The target is isoprenyl transferase from Wolinella succinogenes, a member of an enzyme family that builds isoprenoid chains.

Target sequence: MRELNELKHLAIIMDGNGRWAQERGKQRVRGHEKGAETIREITMFCSKSDISFLTLYAFSTENWKRPKTEVDFLMRLLSDYLKKEAEVYLKNNIRFKAIGDLSRFSSRLLDEIETLTQKSASCSGLTQVLALNYGSKDEIIRATQKMIEAGVEVSEENLSRFLDTAFAPDVDMLVRTGGDYRLSNYLLWQSSYAELFFTPTLWPDFTAGELAIQIEEFKRRKRRFGGI

The site is mostly helical, with short flanking loops, and the binder is a 121-residue nanobody, numbered sequentially along its chain. All structures and outcomes here are computed, with no experiment behind them.

Starting design: QWQLVESGGGLVQAGGSLRLSCTASGFTISNNVMAWYRQTAGNEREWVAFIVSEGGTLYAKSVKGRFTISRDNAKNTVYLQMNSLKPEDTAVYYCATWELLPSGPVPLEYWGQGTPVTVSS

Computed backbone of the complex, before any changes:
């Protein structure tokens, strides 16, 4: 019997890459490079644990407003990440999924996303989910439209089945790095009962050690409130 | 300077037990998260166990139920008790910690030199 308060779904808002670089006199894109290394480290941490889903807020709908050179760099970095990490995912039994409105990405990038998704589909370990061009309000509107078109009863259960995250349970634990205390339109439906953690640590500086501290606090919070 | 020194590794038969020790100097372990990692040839280090507080421990799924992390604050030492050892537990075992800064720009990682463990079939 599994415990009711186990950590199955971890969600992260990875904030602070730009500030990390600026504090060091570097261009913002260098912070995004270091942030990608942190993604690898945290993904590997989760893959060896009992965590089943790791959802990362990789690119919001608001990020298109950044300078074109930065957006172009982020697209290249994503492409390089998807190609580079394919063997790592397969070797470590990691399933990859993307959520969000992917229609705005280049056909090459869409092909790379689909290739990794298909190559990793038979993996049964950690599922890493990248939220790309994602906004929760947009997702809820899209799910509502699908539910209406399918002609099913309006309910919490049915709406959840039409969300981009229908393959995953609701979020148990949500972490935001970078010092802000807000959800930024991230997984609003799925996080309704999540334990929320906010840290001033910038994403490139986030470590397995700090995550372990937060996971222990998550466990303490669940014990204090008891099970169902 | 913060330093970590591991000991207790060696050769053991499958099903056997070993206890690894990691003695810290330059800081007090009770104020830090302490971890054990292991590394096999040709692979990256992987975590095995974390101890955050006296009762706050995390274990990798591959070692749950067999390994126990603990610490003795008076000796400034963290332990890894490894029971029911399997050949796949053969690795170099490393003690690790982090200097986590409240607002610092760079977390510092500290690693010991490693202690080899061989589990024969």
């Amino acid at each position: 019997m599994r415990e009711l308060n186990e950590l199955k779904h971890l969600a992260i808002i990875m904030d602070g890459n730009g500030r990390w670089a600026q504090e060091r006199g570097k261009q913002r894109v260098r912070g995004h490079e270091k942030g990608a290394e942190t993604i690898r480290e945290i993904t590997m941490f989760c893959s060896k644990s009992d965590i089943s889903f790791l959802t990362l807020y990789a690119f919001s709908t608001e990020n298109w407003k950044r300078p074109k050179t930065e957006v172009d760099f982020l697209m290249r970095l994503l492409s390089d990440y998807l190609k580079k990490e394919a063997e790592v995912y397969l070797k470590n039994n990691i399933r990859f999924k993307a959520i969000g409105d992917l229609s705005r990405f280049s056909s090459r990038l869409l092909d790379e996303i689909e290739t990794l998704t298909q190559k990793s589909a038979s993996c049964s370990g950690l599922t890493q989910v990248l939220a790309l061009n994602y906004g929760s309000k947009d997702e809820i509107i899209r799910a509502t439209q699908k539910m209406i078109e399918a002609g099913v009863e309006v309910s919490e259960e049915n709406l959840s089945r039409f969300l981009d995250t229908a393959f995953a349970p609701d979020v148990d634990m949500l972490v935001r790095t970078g010092g802000d205390y807000r959800l930024s339109n991230y997984l609003l439906w799925q996080s309704s009962y999540a334990e929320l953690f906010f840290t001033p640590t910038l994403w490139p500086d986030f470590t397995a050690g700090e995550l372990a501290i937060q996971i222990e606090e998550f466990k303490r919070r669940k014990r204090r409130f008891g099970g169902i | 300077q913060w330093q970590l020194v591991e000991s207790g590794g060696g050769l053991v038969q499958a099903g056997g037990s070993l206890r690894l020790s990691c003695t810290a100097s330059g800081f007090t372990i009770s104020n830090n998260v302490m971890a054990w990692y292991r590394q096999t040839a040709g692979n990256e280090r992987e975590w095995v166990a974390f101890i955050v507080s006296e009762g706050g421990t995390l274990y990798a799924k591959s070692v749950k139920g067999r390994f126990t992390i603990s610490r003795d604050n008076a000796k400034n030492t963290v332990y890894l008790q490894m029971n029911s050892l399997k050949p796949e537990d053969t690795a170099v075992y490393y003690c690790a910690t982090w200097e986590l800064l409240p607002s610092g720009p760079v977390p510092l990682e500290y690693w010991g030199q490693g202690t080899p463990v061989t589990v024969s079939s």

At the start, binder Trp47 lies against target Phe45, Lys48 and Ser49, while framework residues Glu44, Glu46 and Lys64 form salt bridges to target Arg40, Lys48 and Asp50. CDR2 covers the target helix from Ala208 to Lys219, and CDR3 reaches the loop before it.

The first design carries Val52Ile/Pro105Val/Glu109Pro. Binder Val52 rests on target Ala212, Ile213 and Glu216, while in CDR3 Pro105 grazes target Arg24 and Asp205, and Glu109 sits near target Glu41. Predicted binding is essentially unchanged, so the start remains the working design. Ile52 keeps the same partners, Val105 reaches target Glu210 and the like-charge pairing disappears, but contacts lost at binder Glu46 and Pro107 may offset any benefit.

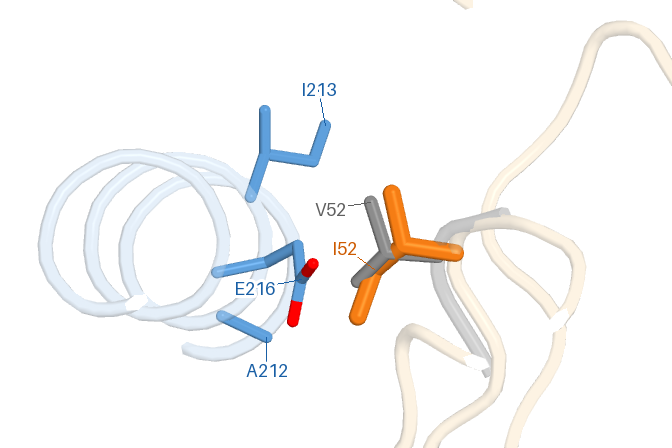
Val52Ile is shown with the old side chain gray, the new one orange, and target Ala212, Ile213 and Glu216 blue. Only one of the repeated predictions is pictured each time, with dashes for its possible hydrogen bonds; a bond that most other predictions lack is treated as absent in the text.

Trp98Tyr/Leu100Arg/Pro107Gln changes CDR3, where Trp98 lies on target Thr207 and Gly209, Leu100 brushes target Thr207, Glu210 and Ile213, and Pro107 meets target Asp205 and Thr207. The result is a predicted gain, and this becomes the working design. Tyr98 keeps the tryptophan's partners, while Arg100 and Gln107 make only light contact. The contacts do not explain the gain, and no single edit can be credited.

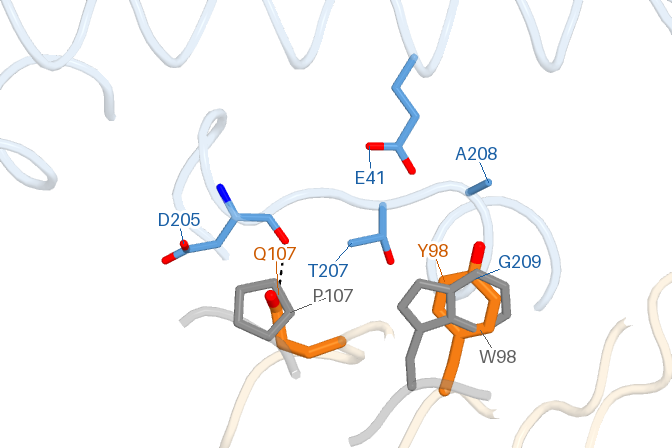
Trp98Tyr and Pro107Gln appear with target Asp205, Thr207 and Gly209.

In this working design, CDR1 Val33 touches target Ile213, and CDR3 Val106 hydrogen-bonds through its backbone to target Thr207 while nestling against Gly209, Glu210 and Ile213. Val33Leu/Val106Gly brings a large predicted loss. Leu33 adds target Gly209, but Gly106 trades the valine's contacts for a backbone bond to target Asp205, and framework hydrogen bonds vanish. Losing a nonpolar anchor is a plausible cause, though Leu33 may contribute.

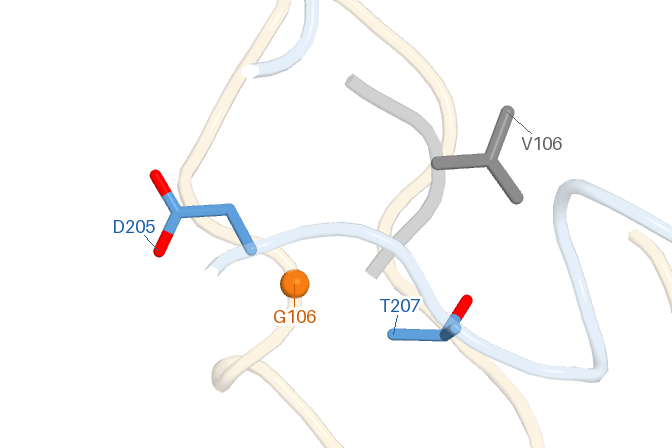
Val106Gly is shown near target Asp205 and Thr207, with the old binder laid onto the new pose.

Arg100Leu/Pro105Val/Gln107Pro replaces CDR3 residues that respectively skim target Ile213, lean on Thr201, and brush Asp205 and Thr207. The design performs about equally in silico and is not kept. Leu100 has no stable partner and Pro107 only grazes the target. Val105 takes up the contacts Val106 makes in the working design, suggesting that the loop can shift to put either valine on this patch.

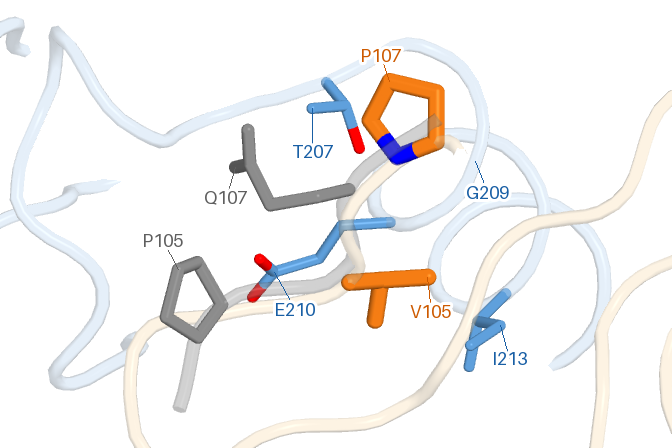
Pro105Val and Gln107Pro appear with target Thr207, Gly209, Glu210 and Ile213, the old binder overlaid on the new pose.

Phe50His/Thr57Met/Arg100Trp alters the CDR2 ring that covers target Phe45, Ala208 and Ala212, along with the light contacts of Thr57 to target Glu216 and Lys219 and of Arg100 to target Ile213. The calculation strongly disfavors it. No reliable pose emerges; histidine may be too polar for that patch, but the edits cannot be separated.

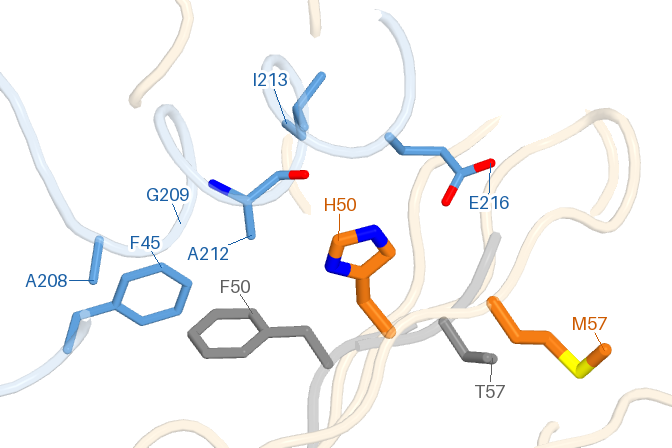
Phe50His and Thr57Met are drawn with target Phe45, Ala208, Ala212 and Glu216.

Thr57Arg/Leu58Gln/Val106Leu changes lightly engaged Thr57, its CDR2 neighbor Leu58 on target Ala212, Ile215 and Glu216, and Val106 at the start of that helix. This is a much poorer predicted binder. Arg57 stays peripheral, Gln58 adds hydrogen bonds to target Ala212 and Glu216, and Leu106 loses target Thr207 and Ile213. The new bonds apparently cannot make up for a polar group on a nonpolar surface, a poorer fit at 106, or both.

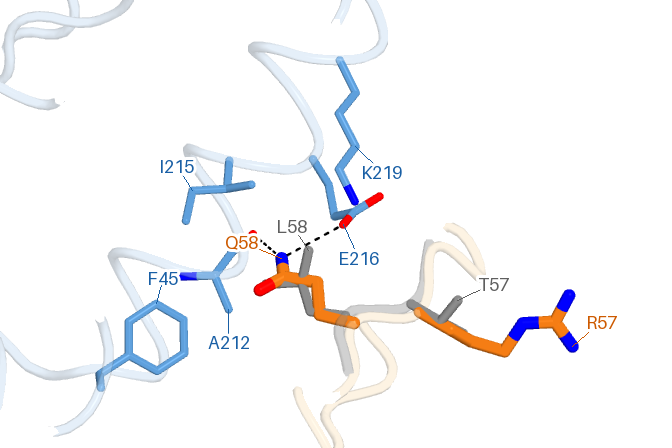
Leu58Gln and Thr57Arg appear beside target Ala212, Ile215, Glu216 and Lys219.

Val106Lys alone replaces the valine held against target Thr207, Gly209, Glu210 and Ile213. It is predicted to impair binding. Lys106 lies on target Thr201 and Asp205 instead, and binder Tyr98 loses target Thr207. A long, charged side chain seems unable to fill the valine's compact seat.

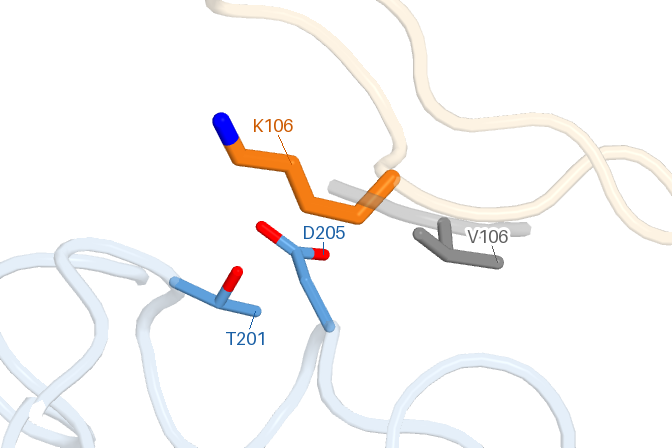
Val106Lys is shown by target Thr201 and Asp205, with the old binder superimposed on the new pose.

Val52Trp enlarges the CDR2 residue lying on target Ala212, Ile213 and Glu216. The predicted loss is large. The binder has no dependable pose, probably because an indole cannot fit where CDR2 presses against the helix.

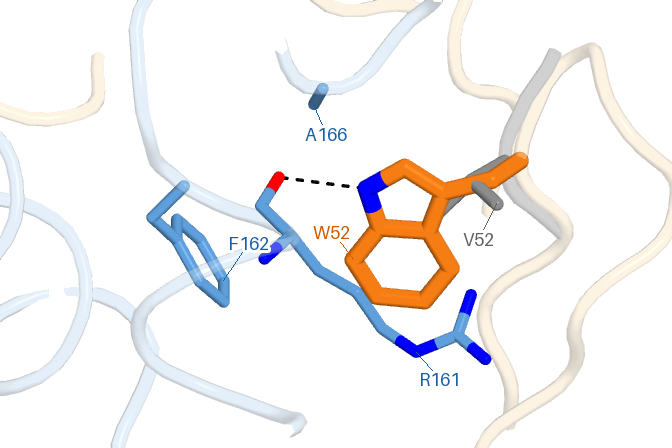
Val52Trp is drawn with target Arg161, Phe162 and Ala166, the old binder laid onto the new pose.

Gly56Asn adds a side chain where CDR2 just reaches target Glu216. The design underperforms badly in silico. Asn56 settles against that glutamate, but binder Val52 loses target Ala212 and binder Leu58 loses target Ile215. Glycine may allow a close approach or a backbone turn that its neighbors need.

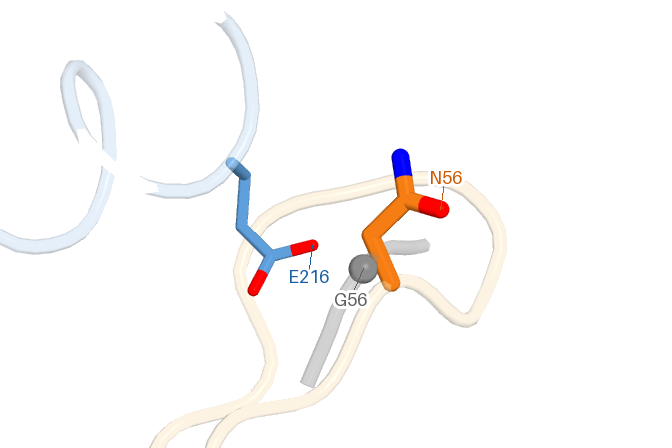
Gly56Asn appears next to target Glu216.

Thr57Glu puts a negative charge at a position in slight contact with target Glu216 and Lys219. The calculation is about indifferent, and the working design stands. Glu57 only grazes target Lys219 and forms no salt bridge, as might be expected at the rim of an interface.

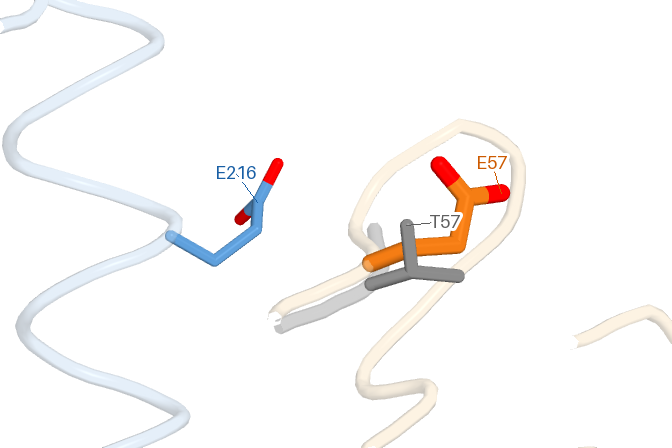
Thr57Glu is shown with target Glu216.

Asn32Tyr/Val52Ile/Gln107Pro involves a CDR1 residue with no stable partner, the valine on target Ala212, Ile213 and Glu216, and the glutamine skimming target Asp205 and Thr207. A large predicted loss follows. Tyr32 stays unengaged and Pro107 sits more firmly, but Ile52 loses target Ala212 and binder Trp47 loses its hydrogen bond to target Phe45. Ile52 and Pro107 each appear in neutral designs above, so Tyr32 or the combination may be responsible.

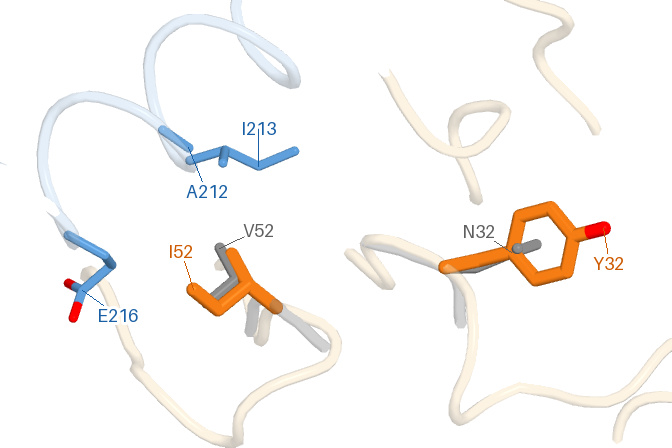
Val52Ile and Asn32Tyr are drawn with target Ala212, Ile213 and Glu216.

Glu54Ser/Pro105Thr replaces a CDR2 glutamate that brushes target Arg220 and the CDR3 proline on target Thr201. It outperforms the working design in silico and takes its place. Ser54 lightly meets target Glu216, and Thr105 rests on target Asp205. Less negative charge near that glutamate or a more pliable CDR3 could explain the gain.

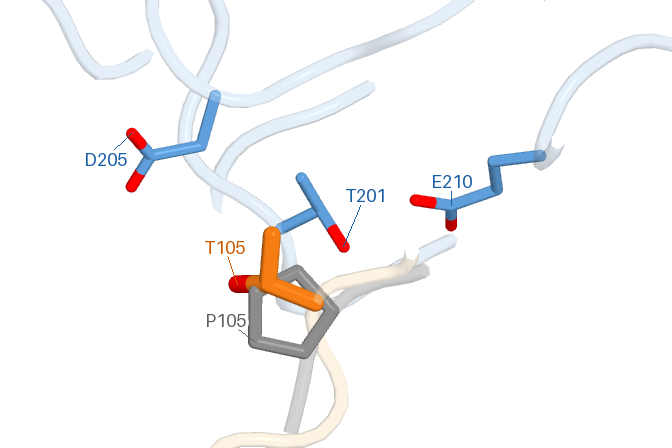
Pro105Thr appears among target Thr201, Asp205 and Glu210.

Val106Thr swaps a methyl for a hydroxyl in the side chain facing target Gly209, Glu210 and Ile213. The edit is disfavored by the calculation. Thr106 leaves that patch and the bond to target Thr207, hydrogen-bonding instead to target Arg24 and Asp205. Since the two side chains are nearly the same shape, valine's nonpolar character probably matters.

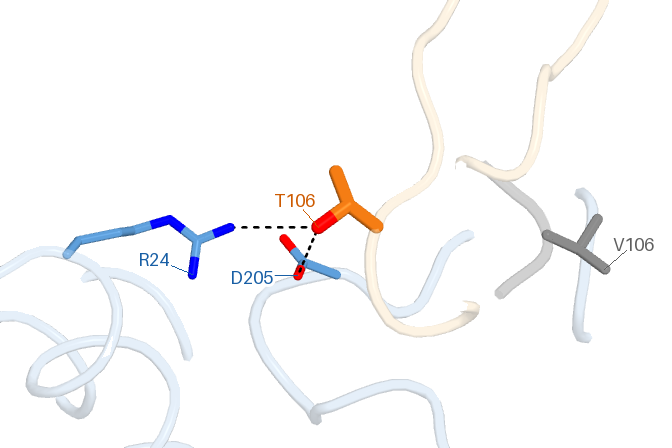
Val106Thr is shown with target Arg24 and Asp205, the old binder overlaid on the new pose.

Ser53Pro changes a CDR2 residue with no lasting target contact. It gives a slight predicted gain and is carried forward. Pro53 lies against target Ile213, likely extending the nonpolar contact and perhaps stiffening the loop.

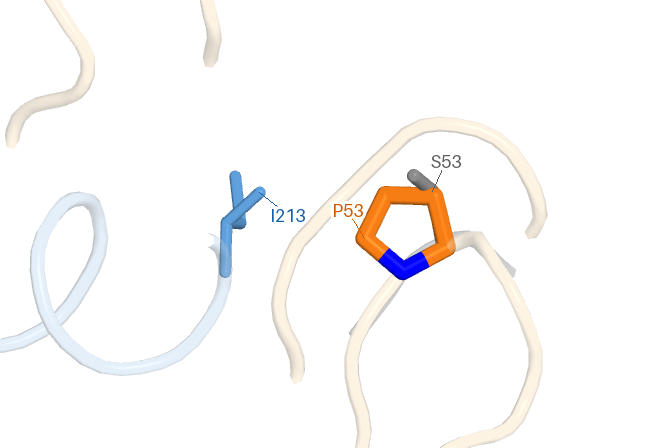
Ser53Pro is drawn beside target Ile213.

Asn32Tyr/Pro53Asn/Ser54Glu edits unengaged Asn32, the proline on target Ile213 and the serine near target Glu216. The design is a poorer predicted binder. None of the new residues holds a stable contact, and binder Val52 and Tyr98 lose target Ala212 and Thr207 respectively. This fits a preference for Pro53 and Ser54, although Tyr32 may share the blame.

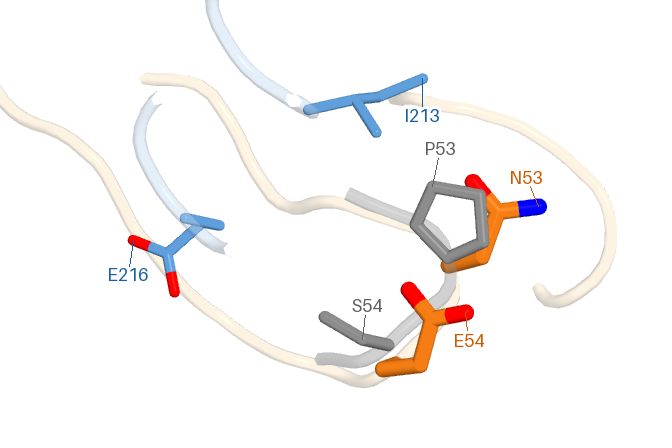
Pro53Asn and Ser54Glu appear with target Ile213 and Glu216.

Pro53Ser/Gly56Ser/Tyr98Trp replaces the proline on target Ile213, the glycine by target Glu216 and the tyrosine on target Thr207 and Gly209. It is predicted to impair binding severely. Ser53 disengages and Trp98 keeps the same partners. Ser56 presses on target Glu216, while binder Val52 loses target Ala212 and Glu216, and binder Thr57 its backbone bond to target Lys219. The resemblance to Gly56Asn suggests crowding at 56, without isolating it.

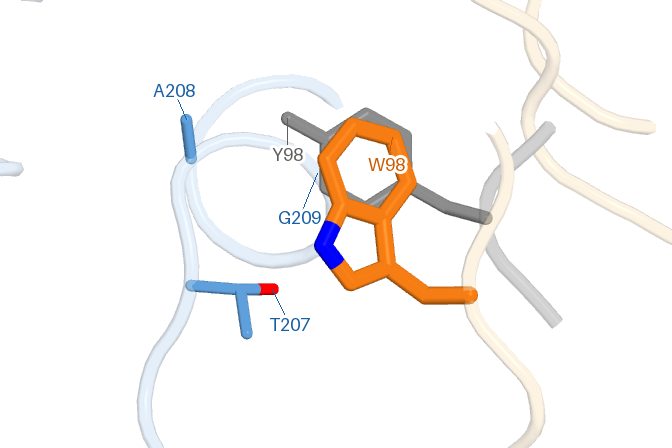
Tyr98Trp is shown against target Thr207, Ala208 and Gly209.

Phe50Met exchanges the ring on target Phe45, Ala208, Gly209 and Ala212 for a flexible nonpolar chain. Predicted binding holds about level, and phenylalanine stays. Met50 retains target Phe45 and Ala208, so hydrophobicity may count for more here than aromaticity.

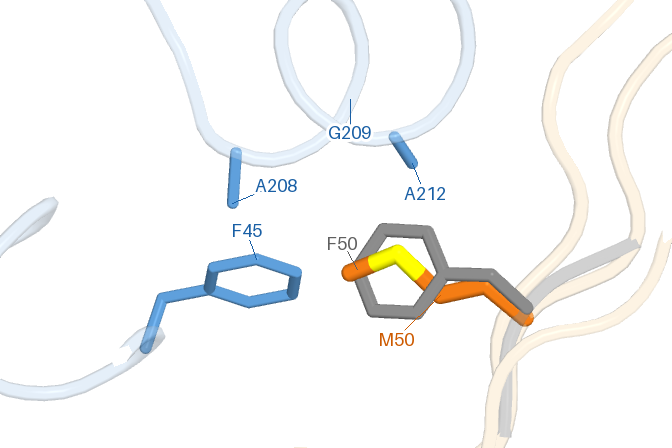
Phe50Met appears with target Phe45, Ala208, Gly209 and Ala212.

The best design overall is the start with Ser53Pro/Glu54Ser/Trp98Tyr/Leu100Arg/Pro105Thr/Pro107Gln. It is a far better predicted binder than the start, with a confidently modelled interface.

Final design: QWQLVESGGGLVQAGGSLRLSCTASGFTISNNVMAWYRQTAGNEREWVAFIVPSGGTLYAKSVKGRFTISRDNAKNTVYLQMNSLKPEDTAVYYCATYERLPSGTVQLEYWGQGTPVTVSS

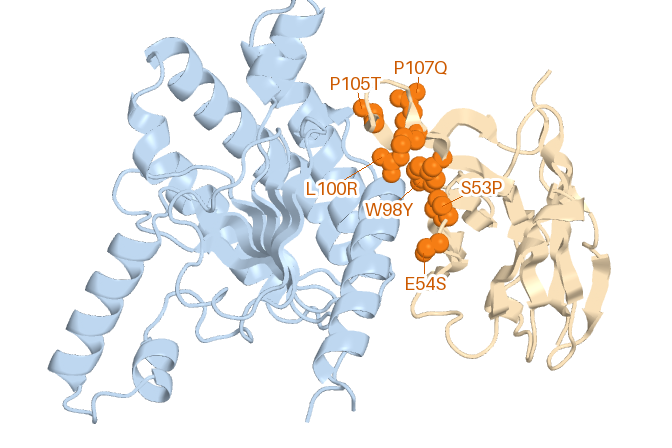
The final complex shows the target in pale blue and the binder in pale orange, with side chains that differ from the start as orange spheres.

The predictions favor a close, largely nonpolar fit along the target helix from Ala208 to Glu216. On the binder, that means phenylalanine or methionine at 50, a compact valine at 52, glycine at 56 and, by a small margin, proline at 53, with Val33 and Leu58 retained. Binder Val106 is preferred for its seat on target Gly209, Glu210 and Ile213 and its backbone bond to target Thr207, which Tyr98 also contacts. Binder Ser54, Tyr98, Arg100, Thr105 and Gln107 are supported only in combinations. Framework Trp47 and the surrounding salt bridges hold the patch around target Phe45 and Lys48, though no edit tests them.

The calculation argues against great bulk at binder position 52, a side chain at 56, and polar or charged residues at 106; glycine or leucine at 106, His50, Gln58 and Tyr32 are suspect from combined edits only. New hydrogen bonds bring no predicted gain in these designs when they come at the expense of the nonpolar fit.